A binder to this site on a cupin domain-containing protein from Balneolaceae faces mixed chemistry: hydrophobic strand residues lie beside histidines, charged side chains and exposed backbone. Covering the nonpolar surface displaces water, but any polar group buried along the way needs a new partner.

Target sequence: MTVKEIKKQLESSKNPVAKAFHIGDHFKVLLFGFKKGMKLEDHKAHHPTKLLVIEGDVIYHQNKKDIRLKQHDEVDIPAEVAHSVGALEDSMILLTQG

Starting nanobody (VHH): QVQLVESGGGLVQPGGSLRLSCAASGFTFFDDPNTAVGWFRQAPGQGLEAVAAINAYLGWTYYADSVKGRFTISRDNSKNTLYLQMNSLRAEDTAVYYCAASSSPYLRYEDDVDYWGQGTLVTVSS

Co-folded model of the target and the binder:
């Protein structure tokens, strides 16, 4: 159970935990778990990405702007644009690539 | 047992280029979303600075502002090898460069690193 496995690994992790949720020939769907205060530091994704907040609250940072995303909020992340994600609360996000 | 072995350092003039290699054994860095690999550097009398990192599974990259547009991180999955192409080198790029790996989706800080290479010296001098 992907979400349960992520939450279990987070008990002993100092960093966010990712797991593949569903992988097809032309796409990937991933889940990321965060404890409050954890962050995916600034990076670029080389594929277009869509982020959905399943649980919790995150700050999405792009182009010197912060956008608070609450449960069930979503954002499109363009390929090759630097961004970061920080957890305001224990959070679970779903990412689709492809 | 994980090993990271850097090579390709040396002496080069300003404006020149070098390509660093990091051969990995004992783990695979391209088939797990919780694996990030990259390069740190330490200039004389300075702390460690993250230079570039890649999560090959997720297709994510990071570059320090000081190297953007000049350095390119890449990999050859068949050789389990990470590369750093360094172009337009400057005196301030002089440092020992370390290959680093983490069991985390990203790699940014010294504390993120689970495995270090021994380092390779790059000297940029006229």
């Amino acid at each position: 159970m992907t979400v349960k496995e992520i939450k279990k690994q987070l008990e002993s992790s100092k960093n966010p935990v990712a797991k593949a949720f569903h992988i097809g020939d032309h796409f990937k769907v991933l889940l990321f778990g965060f404890k409050k205060g954890m962050k995916l530091e600034d990076h670029k994704a080389h594929h277009p990405t869509k982020l959905l907040v399943i649980e919790g609250d995150v700050i999405y940072h792009q182009n010197k702007k912060d956008i608070r995303l609450k449960q069930h909020d979503e954002v499109d992340i363009p390929a090759e644009v630097a961004h970061s994600v920080g957890a305001l609360e224990d959070s679970m996000i779903l990412l689709t690539q492809g | 047992q994980v090993q990271l072995v850097e090579s390709g350092g040396g002496l080069v003039q300003p404006g020149g280029s070098l390509r660093l290699s990091c051969a990995a054994s004992g783990f695979t860095f391209f088939d797990d979303p919780n694996t990030a690999v990259g390069w740190f550097r330490q200039a004389p009398g300075q702390g460690l600075e993250a230079v570039a990192a890649i999560n090959a599974y997720l297709g994510w990259t990071y570059y320090a502002d000081s190297v953007k547009g000049r350095f390119t991180i890449s990999r050859d999955n068949s050789k389990n090898t990470l590369y750093l192409q360094m172009n337009s080198l400057r005196a301030e790029d002089t440092a020992v460069y370390y290959c680093a790996a983490s069991s985390s989706p990203y790699l940014r800080y010294e504390d993120d690193v689970d495995y270090w290479g021994q380092g390779t010296l790059v000297t940029v001098s006229s």

Numbering runs sequentially along each chain, without an antibody scheme, and all replacements are in the binder. Every structure and outcome here comes from computation, with nothing measured in an assay.

## Candidate 1

P33->L / R108->L is strongly disfavored by the calculation relative to the starting design. Originally, P33 in CDR1 rests on target A18 and L30, and R108 in CDR3 lies against target E41. The variant cannot be placed reliably, so its contacts offer no explanation. Losing proline's rigidity or a positive charge near glutamate could each matter.

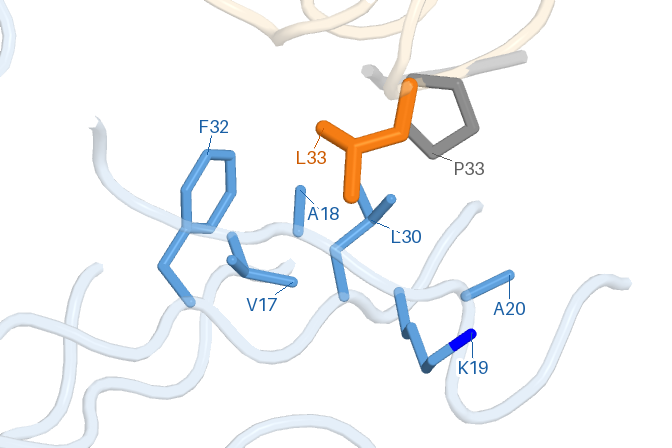
P33->L overlaid on the earlier pose near target A18 and L30, with the old side chain gray, the new one orange and target residues blue. These views use one predicted model apiece and draw its polar contacts as dashes; the discussion ignores those that don't recur across predictions.

## Candidate 2

G59->S / P105->F is predicted to bind far more weakly than the start. G59 in CDR2 makes a backbone hydrogen bond with target H46, while P105 in CDR3 fits against target P16, F32 and L40. No dependable complex emerges afterward. Phenylalanine may be too large for the proline's niche, though its effect is not isolated.

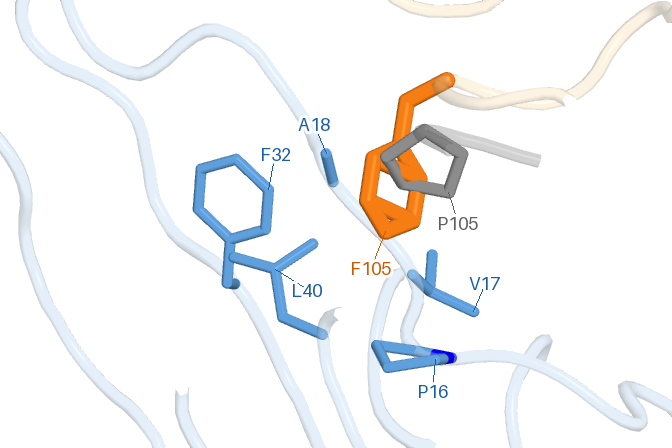
P105->F beside target P16, F32 and L40.

## Candidate 3

With T61->Q / P105->M, the nanobody is expected to be a much weaker binder. T61 in CDR2 pairs with the backbone of target K44 and both touches and hydrogen bonds to target H46. The new binding mode is uncertain, but two long, flexible side chains may fit poorly where compact ones sat.

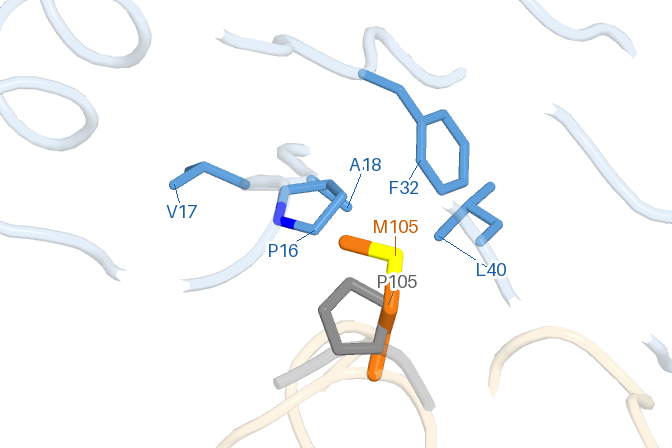
P105->M among target P16, A18, F32 and L40.

## Candidate 4

Y57->R / R108->L is expected to reduce affinity sharply. Y57 in CDR2 lies against target K28 and L30, and its backbone hydrogen bonds to that lysine. The variant has no trustworthy pose. Arginine could repel the lysine, although R108->L, shared with candidate 1, is also a suspect.

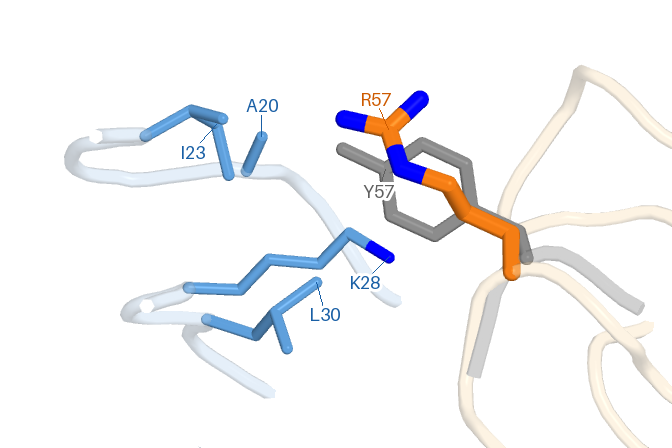
Y57->R superimposed on the earlier pose, near target I23, K28 and L30.

## Candidate 5

W60->I / Y106->F is predicted to bind more weakly than the start. W60 in CDR2 spans target F32, L40, H43 and A45, whereas isoleucine reaches only H43, K44 and A45, apparently too short for the hydrophobic patch. In CDR3, F106 loses the tyrosine's hydrogen bond to target N15 and shifts from L40 toward D42 and H43. Binder P33 and Y57 also lose some packing.

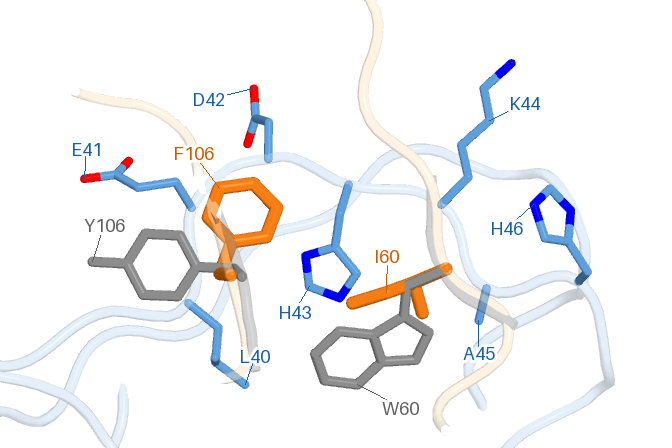
W60->I / Y106->F along the target stretch from L40 to H46.

## Candidate 6

L58->I / Y62->M is favored by the calculation and becomes the best design so far. I58 preserves the packing against target L30 and F32 and the backbone hydrogen bond to Q97. Also in CDR2, Y62 only grazes target D42, while the flexible methionine settles against H43.

Elsewhere, binder Y106 gains a hydrogen bond to the backbone of target E41, and binder D112 gains one to target N15. Binder P33 trades target L30 for K19, and binder R108 leaves target E41. The benefit may come from either replacement or from this wider adjustment.

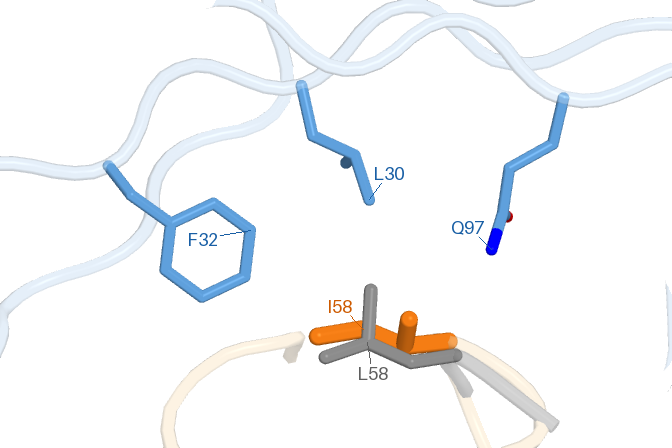
L58->I next to target L30, F32 and Q97.

## Candidate 7

N34->M / M62->Y leaves predicted affinity about the same and is not kept. In CDR1, M34 gives up a hydrogen bond to the backbone of target A18 but touches both V17 and A18. The restored Y62 loses contact with target H43. Binder R108 now engages target E41 and D42, while binder Y106 loses its bond to the E41 backbone, so gains and losses may cancel.

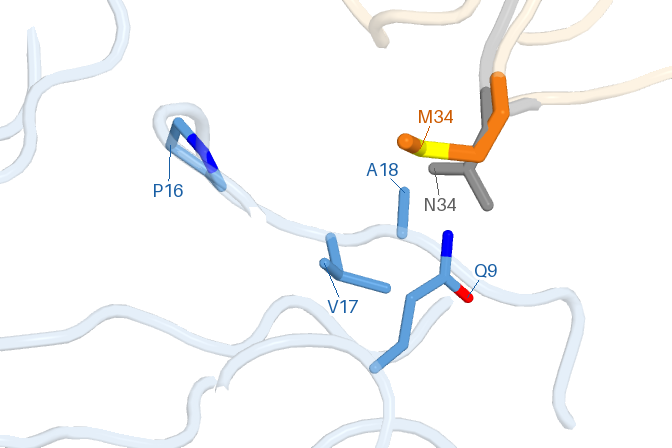
N34->M near target V17 and A18.

## Candidate 8

The calculation heavily disfavors W60->G / Y106->H against candidate 6. There, Y106 contacts target L40, E41 and H43 and hydrogen bonds to the backbone of E41 and D42. No reliable arrangement is found for the variant. Glycine removes the entire side chain covering target F32 and L40, a plausible cause, though histidine may contribute.

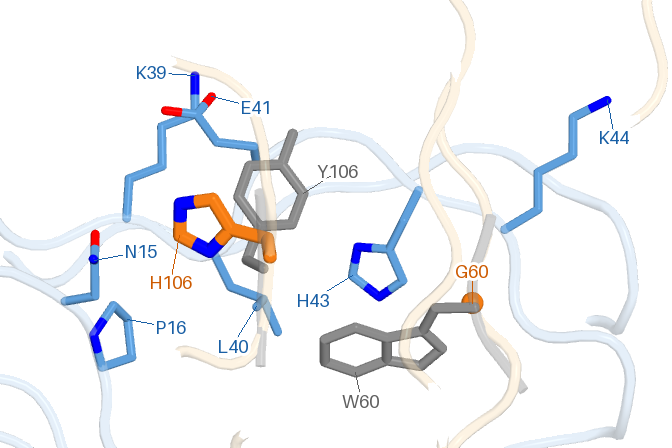
W60->G / Y106->H with target L40, E41, H43 and K44.

## Candidate 9

S104->D / Y106->F is predicted to bind about as tightly as candidate 6, which remains the best design so far. D104 in CDR3 adds a hydrogen bond to target N15, which serine simply touches. F106 retains target L40 and E41 but loses H43 and the bonds to the target backbone. The tyrosine hydroxyl thus seems dispensable unless aspartate compensates, hinting that W60->I is the costlier part of candidate 5.

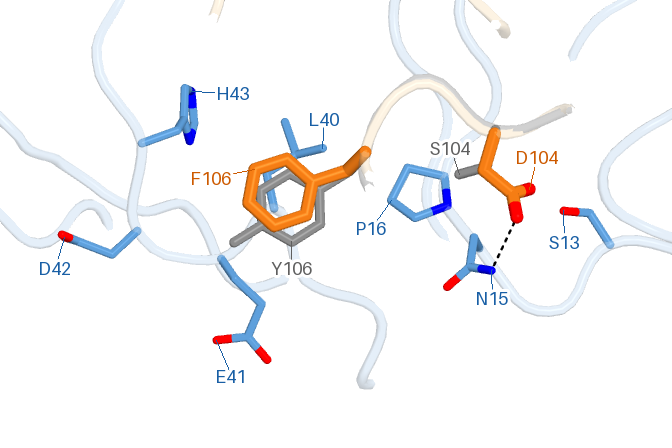
S104->D / Y106->F near target N15, L40 and E41.

## Candidate 10

P33->A / P105->V is expected to reduce affinity. P33 sits against target A18 and K19, but alanine scarcely reaches A18. V105 keeps target A18 and F32 while losing P16, and binder Y57 no longer leans on target K28. The proline rings probably supply both contact surface and loop shape, although their contributions are not separated.

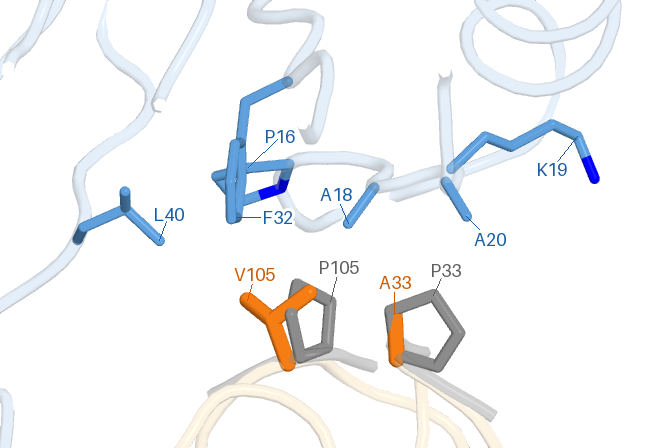
P33->A / P105->V beside target P16, A18, K19 and F32.

## Candidate 11

For N34->D / Y57->L, the prediction is much weaker binding, with no credible pose. Beforehand, N34 hydrogen bonds to the backbone of target A18 and Y57 rests on target K28. Since candidate 7 tolerates losing that hydrogen bond, likelier explanations are a charge placed against the strand or the missing aromatic ring.

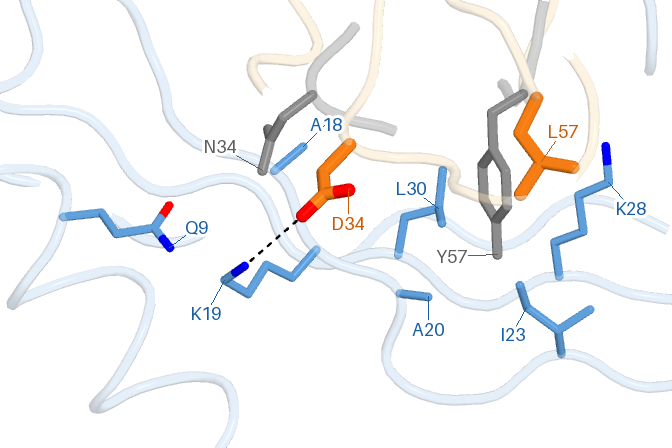
N34->D / Y57->L with target A18, A20, K28 and L30.

## Candidate 12

N34->L / D112->Q is strongly disfavored by the calculation. The original residues hydrogen bond to target A18 and N15, respectively, and the new contacts cannot be established. Methionine is tolerated at binder position 34 in candidate 7, so leucine's branched shape or the change at D112 may matter more than hydrophobicity itself.

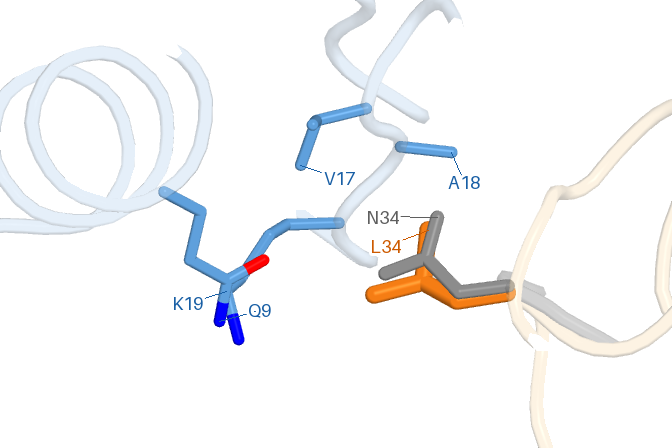
N34->L mapped onto the earlier pose near target V17, A18 and K19.

## Candidate 13

Y106->L / Y109->R is predicted to bind more tightly than candidate 6, and both replacements carry forward. L106 maintains contact with target L40, E41 and H43 without the tyrosine's hydrogen bonds. In the same loop, R109 turns a hydrogen bond with target E41 into a salt bridge. Binder P105 also gains target L40, and binder R108 touches target D42 and bonds to its backbone. Better charge pairing with preserved packing is a reasonable reading of the joint effect.

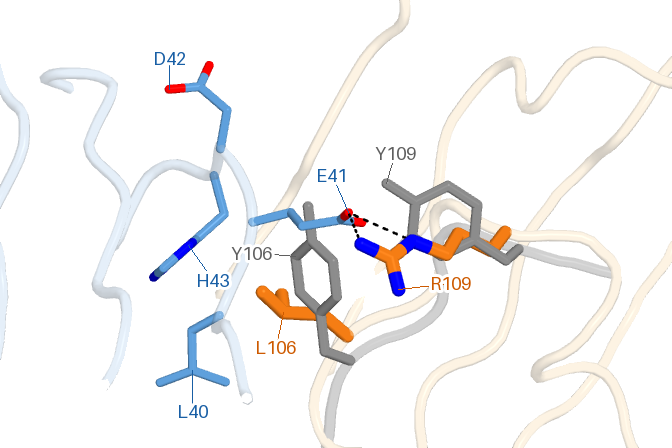
Y106->L / Y109->R alongside target L40, E41, D42 and H43.

## Candidate 14

I58->S / W60->A is expected to give a far weaker binder than candidate 13. I58 covers target L30 and F32, and W60 by now reaches target L95 as well as its original partners. The variant's placement is unresolved, but such small side chains would presumably leave much of this hydrophobic surface uncovered.

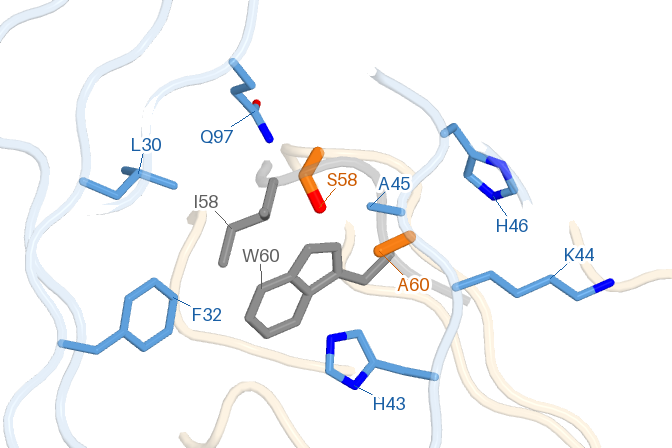
I58->S / W60->A overlaid on the earlier pose, with target L30, F32, H43 and A45.

## Candidate 15

A large drop in affinity is predicted for G59->T / W60->Q. T59 keeps the backbone bond to target H46 and adds contact with H47. Q60 hydrogen bonds to target H43 and touches K44 and A45, but abandons F32, L40 and L95. Binder Y57, M62 and R108 lose packing too. A polar contact appears to be a poor substitute for tryptophan's broad ring.

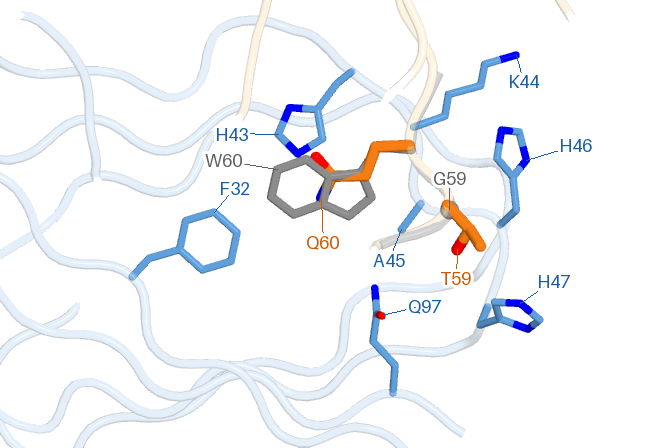
G59->T / W60->Q near target F32, H43, H46 and H47.

## Candidate 16

G59->D / S104->T is expected to enhance affinity over candidate 13, and both replacements are kept. D59 preserves the backbone bond to target H46, lies against H46 and H47, and hydrogen bonds to H47. T104 touches target N15 as serine did. Binder R108 gains a salt bridge with target E41, while binder P105 loses target L40. A carboxylate is a good partner for histidine and may explain the gain, but it is not tested alone.

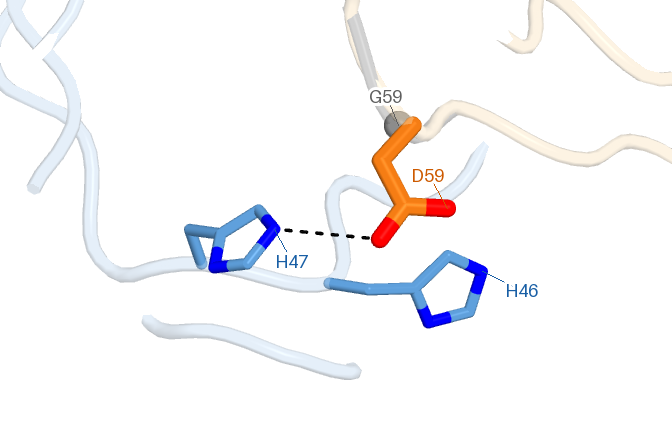
G59->D beside target H46 and H47.

## What the predictions favor

Candidate 16 is the best design overall and is predicted to bind far more tightly than the start. It carries L58->I / G59->D / Y62->M / S104->T / Y106->L / Y109->R.

Final sequence: QVQLVESGGGLVQPGGSLRLSCAASGFTFFDDPNTAVGWFRQAPGQGLEAVAAINAYIDWTMYADSVKGRFTISRDNSKNTLYLQMNSLRAEDTAVYYCAASSTPLLRREDDVDYWGQGTLVTVSS

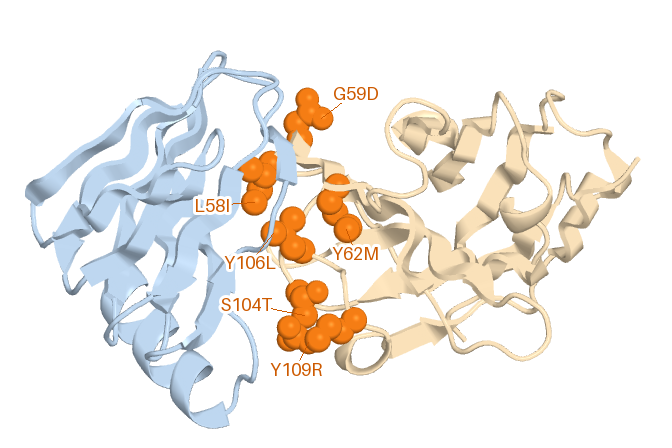
The final complex, with the target pale blue, the binder pale orange and side chains that differ from the start as orange spheres.

The predictions favor a hydrophobic center in CDR2: tryptophan at binder position 60 over target F32, L40 and L95, a branched aliphatic residue at 58 over target L30 and F32, and tyrosine at 57 alongside. Binder positions 59 and 61 pair with the target backbone, with aspartate and threonine hydrogen bonding to target H47 and H46. Binder M62 rests on target H43, though tyrosine appears tolerable there.

Around this center, the favored designs keep prolines at binder positions 33 and 105. Position 106 seems to need nonpolar bulk more than a hydroxyl, position 104 accepts small polar residues, and position 34 accepts asparagine or methionine. Arginine in CDR3 suits target E41 and D42, although the pairing shifts: in the final model binder R108 holds the salt bridge, while binder R109 and D112 hydrogen bond to target N15.

The changes to avoid are shrinking binder W60, replacing either proline or Y57, and putting leucine at 108. Every candidate containing one of these is disfavored by the calculation, but replacements always come in pairs, so each individual preference remains an inference.